# Mutations in a nanobody designed against Enterocytozoonidae RL22

The target was RL22 from Enterocytozoonidae.

Target sequence: MTAEIRKFVVDFAEQKKDGIVASDDLISYLQAVMKVRNSKIFAAKELQFKDNTTSVEIECKENAVVKKNMKQYVRRFLRYKSLANYIKVMGDGSNKISLNYINPVEEDAEE

Starting nanobody, numbered sequentially along the chain: QVQLQESGGGLVQAGGSLKLSCTASGLTDSIYLLGWFRQIARKKREFVASIDWSDGSTNYLDSVKGRFIISRDDAKNTLYLQMNSLKPEDTAVYYCAALLRGSSSVYFGKSGYWGQGTQVTVSS

Folding the sequences together gives this model.
């Protein structure tokens, strides 16, 4: 078995609809932070971002970024945006990462 | 704690342009996000564009991306929405809204401060 392309999905559909998180902003942040962390091991040529509006897909070589690292980058993004007290980063055992409001259930969004 | 006043609405032909303004007063040092929402007749208010007041990053509704440009003048606490290539479906009341740092939520509908709205009408 050879090394494959690893995909992560960061899903923020609710935050996009609410005008709190934008895919462009997340992609720009991740590109900047991951380039700064780009050493001899982590070649920038193998990072690809796909903008799905309510989610972002990140493709990389299998060992370039692990899920733990990707979650940490997304948490740094939330801290940079001053959202860390309102939004948490959730994984589900797959390569999917979701943004969830910390206190969502009593919102009046569903009228 | 924050008061918002919109201006710049009006009647314009399809393909035309308008520039909306929103001036903030009061406890403006606490503003985290400023944004534009619109209410099309018989529909719920929908997000149009926002700007992070600290780093200037922007967020747009997909259907207006490339046509509308949000910007700010920090010295005047004024938010702008340059609306280009206007279509009849852009006809709505446009509202300015603000979220303050330290609010209990980051949801505009619950924790936001709102202006009175300005009518934009796009004729065919």

All structures and changes in binding were predicted computationally, and none was measured.

## S50Y

Ser50, in the binder's CDR2, hydrogen-bonded to the backbone of target Gly19. Its replacement by tyrosine was computed to be unfavorable relative to the starting design, which remained the incumbent. The mutant could not be placed reliably, perhaps because a ring did not fit so close to the target backbone.

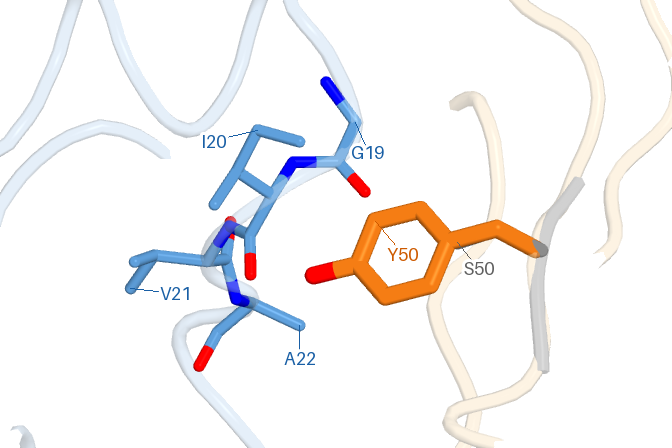
S50Y overlaid on the starting pose near target Gly19 and Ile20, with the old side chain gray, the new one orange and target residues blue. Only one of the repeated predictions is pictured each time, with dashes for its possible hydrogen bonds; some don't hold up in repeat predictions, and the text doesn't count them.

## L33F+G102Y+V106P+Y107L

In CDR3, Val106 packed against target Ile20, Leu83, Tyr86 and Tyr101, and Tyr107 against target Asp18. Binder Leu33 grazed target Gly19 and Ile20, and Gly102 grazed target Tyr86. Replacing all four was computed to be unfavorable and left the binding mode uncertain. Proline may have distorted the hydrophobic contact, but its effect was not isolated.

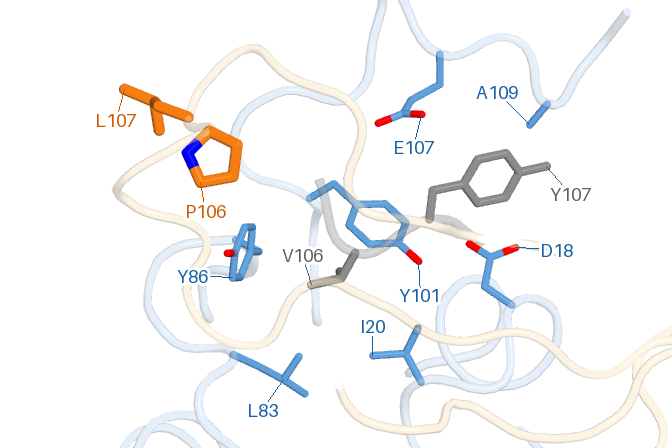
V106P and Y107L overlaid on the starting pose near target Asp18, Ile20, Leu83, Tyr86 and Tyr101.

## S50T+S57A+S103K+S105T

Binder Ser50 hydrogen-bonded to target Gly19, Ser57 to target Asp25 and Lys81, and the Ser103 backbone to target Tyr86, which binder Ser105 only brushed. Mutating these serines was computed to be roughly neutral, and the incumbent stayed. Thr50 and Lys103 preserved their bonds, whereas Ala57 could not. New packing, of Thr50 against target Gly19 and binder Tyr107 against target Val105, may have offset the loss.

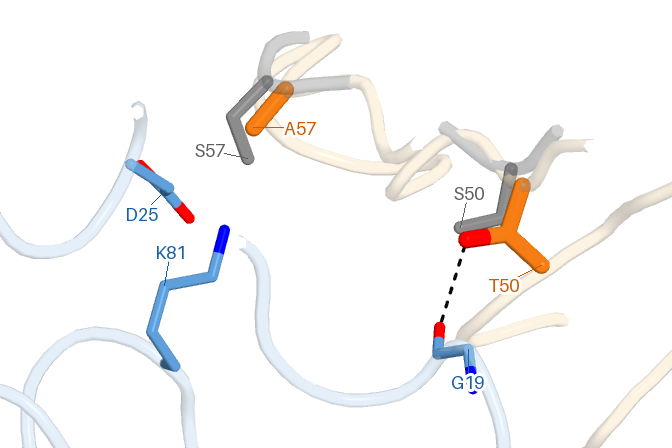
S57A and S50T with target Gly19, Asp25 and Lys81.

## Y32H

Tyr32 in CDR1 hydrogen-bonded to the backbone of target Lys81 and lay against Lys81 and Leu83. Histidine was computed to be favorable, and this mutant became the incumbent. His32 kept the backbone bond and packed against target Ser82 instead, suggesting that a smaller, more polar ring suited the end of this helix.

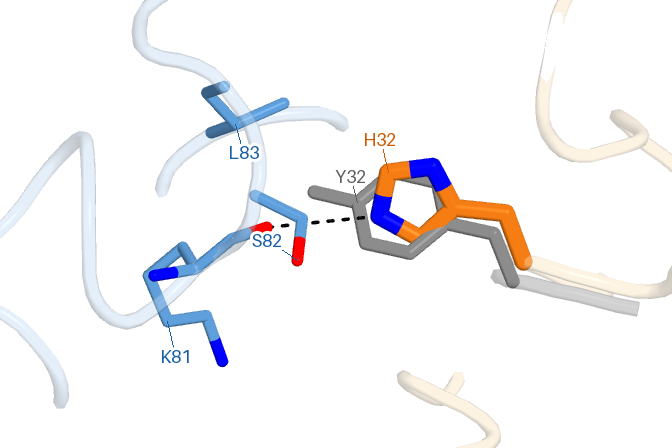
Y32H with target Lys81, Ser82 and Leu83.

## V106G

In the new incumbent, Val106 rested on target Ile20, Tyr86 and Tyr101. Removing its side chain was computed to be strongly unfavorable, and no dependable complex emerged. Glycine probably left this hydrophobic patch uncovered and made CDR3 more flexible.

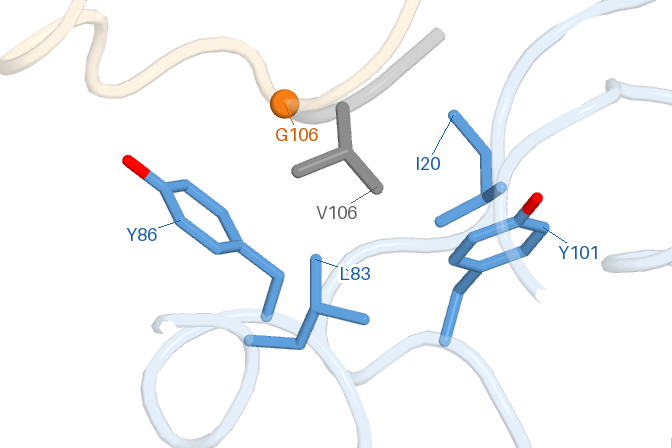
V106G overlaid on the incumbent's pose near target Ile20, Leu83, Tyr86 and Tyr101.

## L33F+G102Y+S104P+Y107L

Binder Tyr107 contacted target Asp18 and Val105 and hydrogen-bonded to target Asp108. The other sites made only glancing contact, Leu33 with target Gly19 and Ile20, and Gly102 and Ser104 with target Tyr86. The combination was computed to be strongly unfavorable and gave no trustworthy pose, even with binder Val106 intact. Loss of the tyrosine hydroxyl or crowding by the new rings could have contributed.

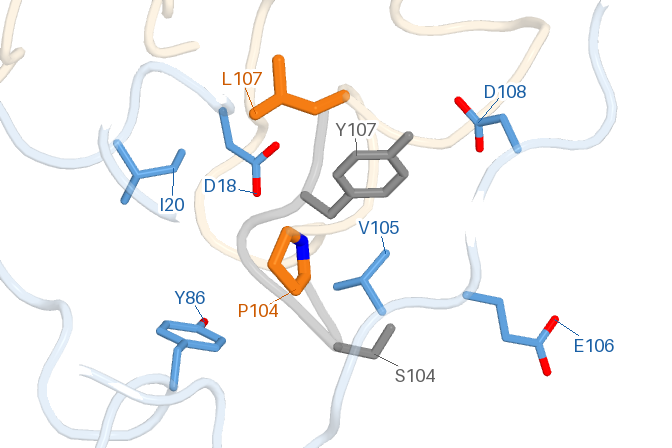
Y107L and S104P overlaid on the incumbent's pose near target Asp18, Tyr86, Val105 and Asp108.

## D55N+N59Q+R101F+Y107F

In CDR2, Asp55 formed a salt bridge with target Lys81, while Asn59 hydrogen-bonded to target Lys16 and the Val21 backbone and packed against Gly19 and Ala22. In CDR3, Tyr107 bonded to target Asp108, and Arg101 had no consistent partner. This mutant was computed to be strongly unfavorable, with its placement unresolved. Several polar contacts were probably disturbed together, so no single mutation could be blamed.

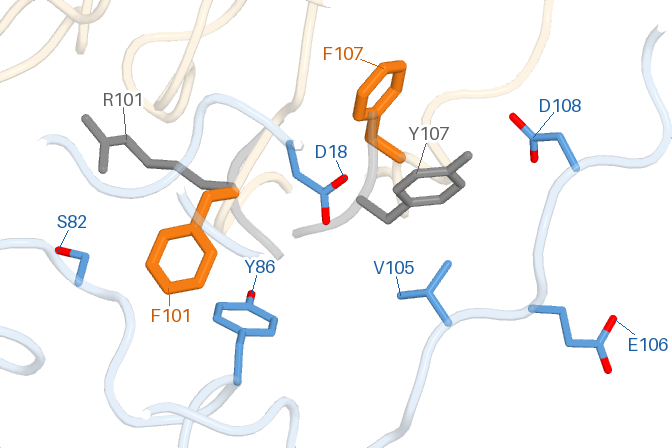
Y107F and R101F overlaid on the incumbent's pose near target Asp18, Ser82, Val105 and Asp108.

## D55Q

Binder Asp55 paired with target Lys81 but also sat near the like charge of target Asp25. The change to glutamine was computed to be unfavorable. Gln55 packed against target Tyr80 and hydrogen-bonded to its backbone. The lost salt bridge apparently mattered more than these contacts and any relief from repulsion.

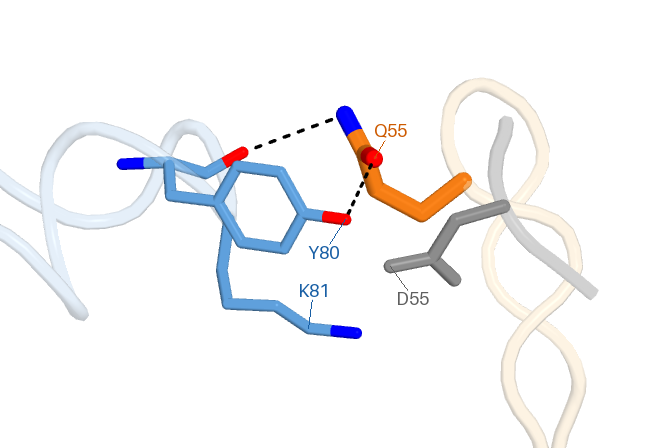
D55Q with target Tyr80 and Lys81.

## K110E

Lys110 in CDR3 lightly touched target Glu106 and Asp108. Reversing its charge was computed to be strongly unfavorable, and the nanobody found no reliable position. Glutamate may have been repelled by the target's acidic tail, which lay close by in this incumbent.

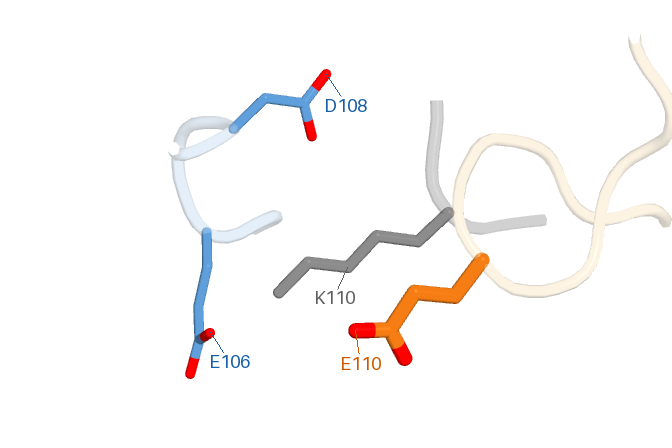
K110E overlaid on the incumbent's pose near target Glu106 and Asp108.

## Y107E

Binder Tyr107 lay against target Asp18 and Val105 and bonded to target Asp108. Glutamate here was computed to be strongly unfavorable, leaving no well-defined complex. It likely sacrificed packing while bringing a negative charge among acidic target residues.

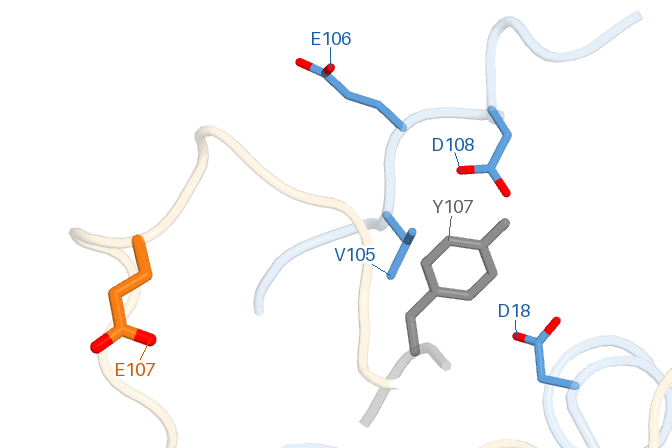
Y107E overlaid on the incumbent's pose near target Asp18, Val105 and Asp108.

## R101T

Arg101 in CDR3 made no persistent contact with the target. Its mutation to threonine was computed to be strongly unfavorable, and the pose became uncertain. The contacts did not explain this result.

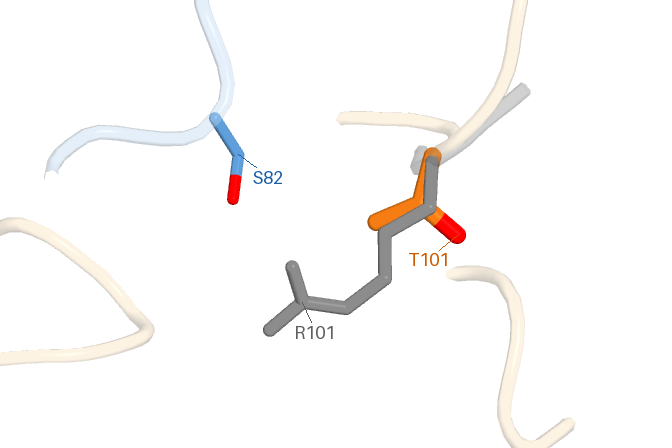
R101T overlaid on the incumbent's pose near target Ser82.

## L33F+S57A+S105R+Y107F

Binder Ser57 hydrogen-bonded to target Asp25 and Lys81, and Tyr107 to target Asp108. Binder Leu33 skimmed target Gly19 and Ile20, and Ser105 skimmed target Tyr86. Together the mutations were computed to be strongly unfavorable, with no credible binding mode. S57A had been tolerated in another combination, whereas every mutant containing L33F fared poorly, although L33F was never tested alone.

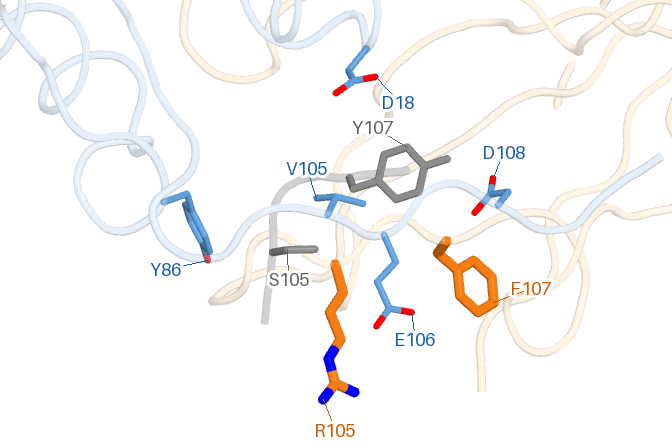
Y107F and S105R overlaid on the incumbent's pose near target Asp18, Tyr86, Val105 and Asp108.

## S50H

Binder Ser50 still bonded to the backbone of target Gly19. Histidine was computed to be strongly unfavorable, and the complex was poorly defined. Taken with the tyrosine and threonine mutants, this suggested that the site had room only for a small side chain.

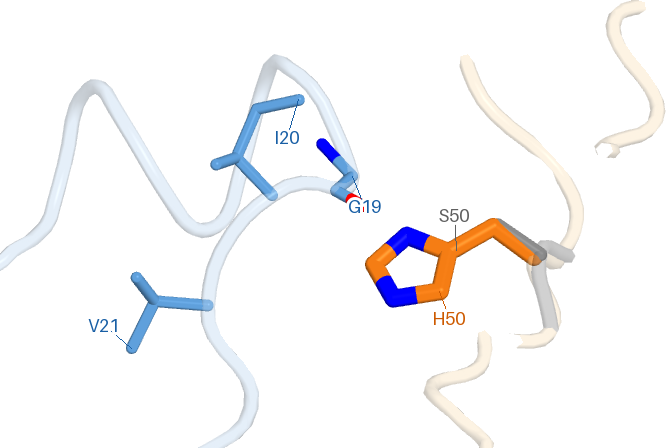
S50H overlaid on the incumbent's pose near target Gly19, Ile20 and Val21.

## F108H

Phe108 in CDR3 packed against target Ile20. Exchanging it for histidine was computed to be strongly unfavorable and yielded no reliable pose. The more polar ring was presumably a poor partner for an aliphatic side chain.

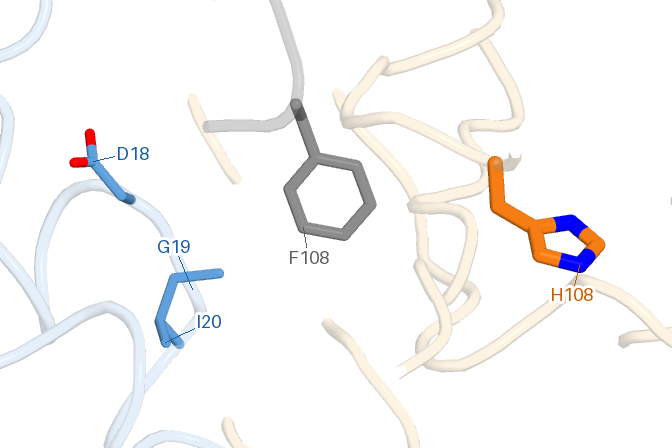
F108H overlaid on the incumbent's pose near target Asp18, Gly19 and Ile20.

## D52Y

Asp52 in CDR2 formed a salt bridge with target Lys81. Tyrosine was computed to be strongly favorable, and D52Y joined Y32H in the incumbent. Tyr52 packed against target Lys81 and hydrogen-bonded to the backbone of target Ile20. The longer side chain thus linked a target helix and loop, and giving up the charge probably cost little because binder Asp55 could still pair with the lysine.

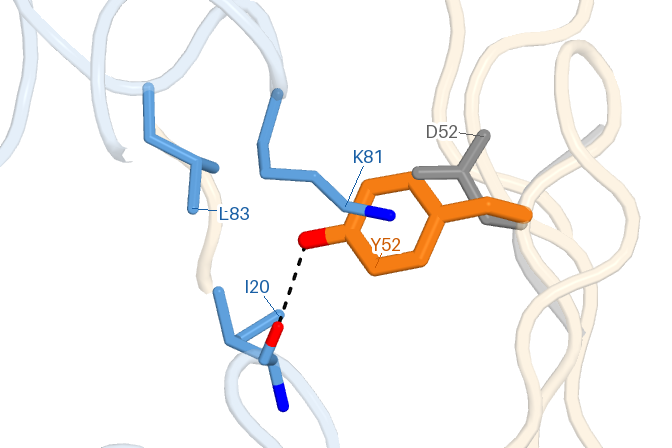
D52Y with target Ile20, Lys81 and Leu83.

## Y107R

Binder Tyr107 now lay against target Tyr101 and Val105 and bonded to the latter's backbone. Arginine was computed to be about neutral and was not adopted at this step. Arg107 kept the contact with target Tyr101 and formed salt bridges with target Glu14 and Asp18. Elsewhere, binder Lys65 paired with target Asp24, and binder Val106 reached target Leu83. These gains may only have balanced the lost contacts with target Val105.

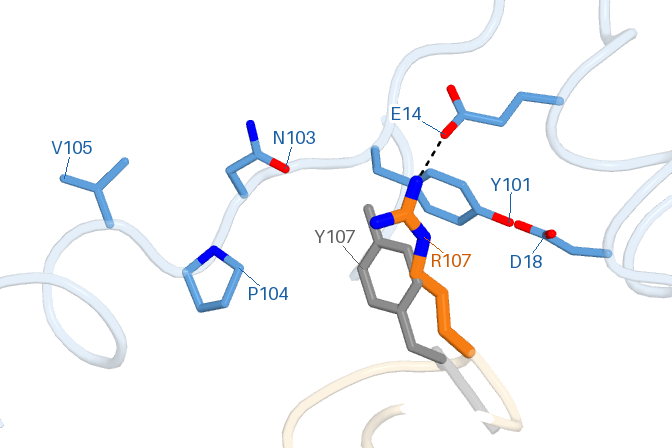
Y107R with target Glu14, Asp18, Tyr101 and Val105.

## W53P+S104P+Y107R+K110E

Binder Trp53 had no stable target contact, Ser104 brushed target Tyr86, Tyr107 engaged target Tyr101 and Val105, and Lys110 grazed that same valine. The combined mutations were computed to be favorable, and all four entered the incumbent.

Arg107 packed against target Tyr101, and binder Val106 gained contact with target Leu83. Binder Pro104 remained marginal, while Pro53 and Glu110 had no steady partners. The prolines may have stiffened their loops, but the contacts did not establish a cause. K110E, costly earlier, was perhaps tolerated because this position no longer touched the target's acidic Glu106 and Asp108.

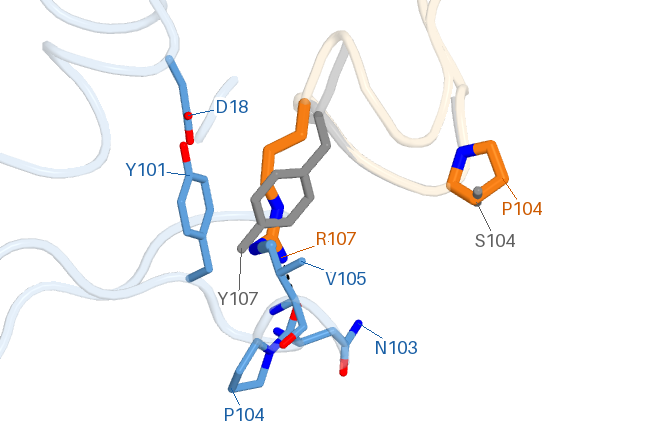
Y107R and S104P with target Asp18, Tyr101 and Val105.

## Y52F+D55R+S103V+F108W

Binder Tyr52 bonded to the backbone of target Ile20, the residue on which binder Phe108 rested. Binder Asp55 engaged target Tyr80 and Lys81, and the Ser103 backbone bonded to target Tyr86. This mutant was computed to be unfavorable.

Phe52 still lay against target Lys81 but lacked the backbone bond, and Arg55 bonded to target Tyr80 but lost the salt bridge. Val103 kept its backbone bond, and Trp108 added one to the backbone of target Asp18. Binder Leu33 and Val106 lost their packing with target Ile20 and Leu83, respectively. Collectively, the losses appeared to outweigh the gain.

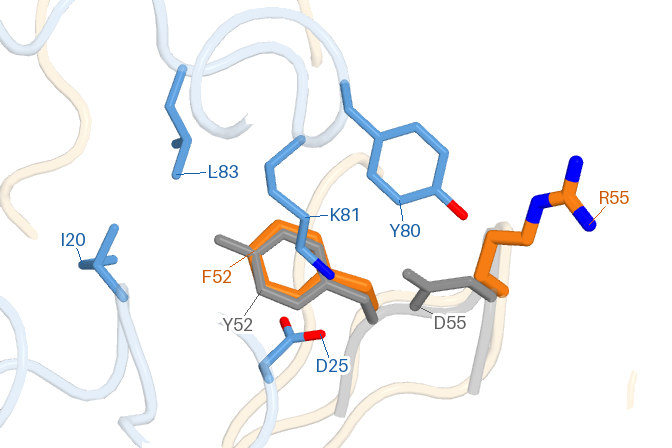
Y52F and D55R with target Ile20, Asp25, Tyr80 and Lys81.

## H32F+S50K+Y52G+N59S

Binder His32, Ser50, Tyr52 and Asn59 hydrogen-bonded to the target backbone at Lys81, Gly19, Ile20 and Val21, respectively. Replacing them together was computed to be strongly unfavorable, and no convincing complex resulted. Disruption of this network was a likely cause, though the individual effects could not be separated.

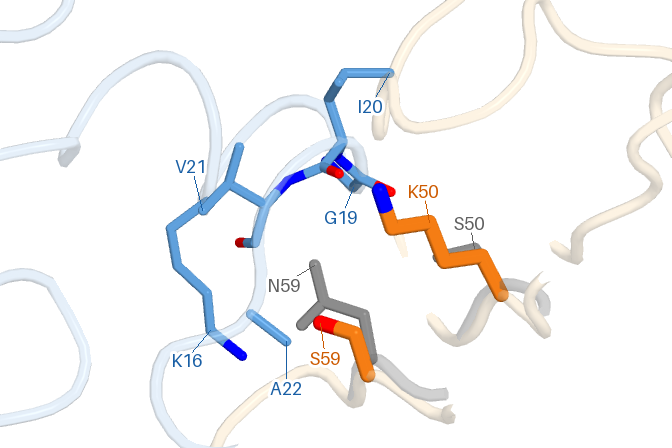
N59S and S50K overlaid on the incumbent's pose near target Lys16, Gly19, Val21 and Ala22.

## Y32H+D52Y+W53P+S104P+Y107R+K110E

The best design carried these six mutations. Relative to the start, it was computed to be strongly favorable, and its interface was predicted with confidence.

Final sequence: QVQLQESGGGLVQAGGSLKLSCTASGLTDSIHLLGWFRQIARKKREFVASIYPSDGSTNYLDSVKGRFIISRDDAKNTLYLQMNSLKPEDTAVYYCAALLRGSPSVRFGESGYWGQGTQVTVSS

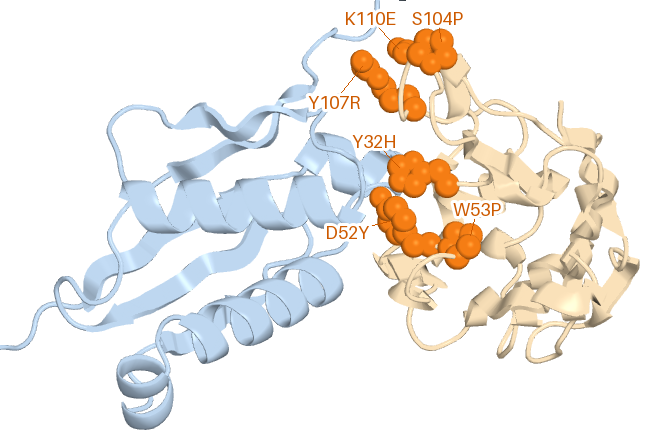
The final complex, with the target pale blue, the binder pale orange and side chains that differ from the start as orange spheres.

The predictions favored a binder that hydrogen-bonded to the target's Gly19 to Val21 backbone through a small hydroxyl side chain at position 50, tyrosine at 52 and asparagine at 59. Around target Lys81, they favored histidine at binder position 32 and an acidic side chain at 55. In CDR3, they favored hydrophobic Val106 against target Leu83, Tyr86 and Tyr101, and Phe108 against target Ile20, while position 107 accepted tyrosine or arginine.

The predictions argued against bulk at binder position 50, loss of the negative charge at 55, glycine at 106, glutamate at 107 and a polar ring at 108. They also supported keeping binder Arg101, despite its lack of steady contacts, and avoiding glutamate at binder position 110 when it lay beside the target's acidic residues.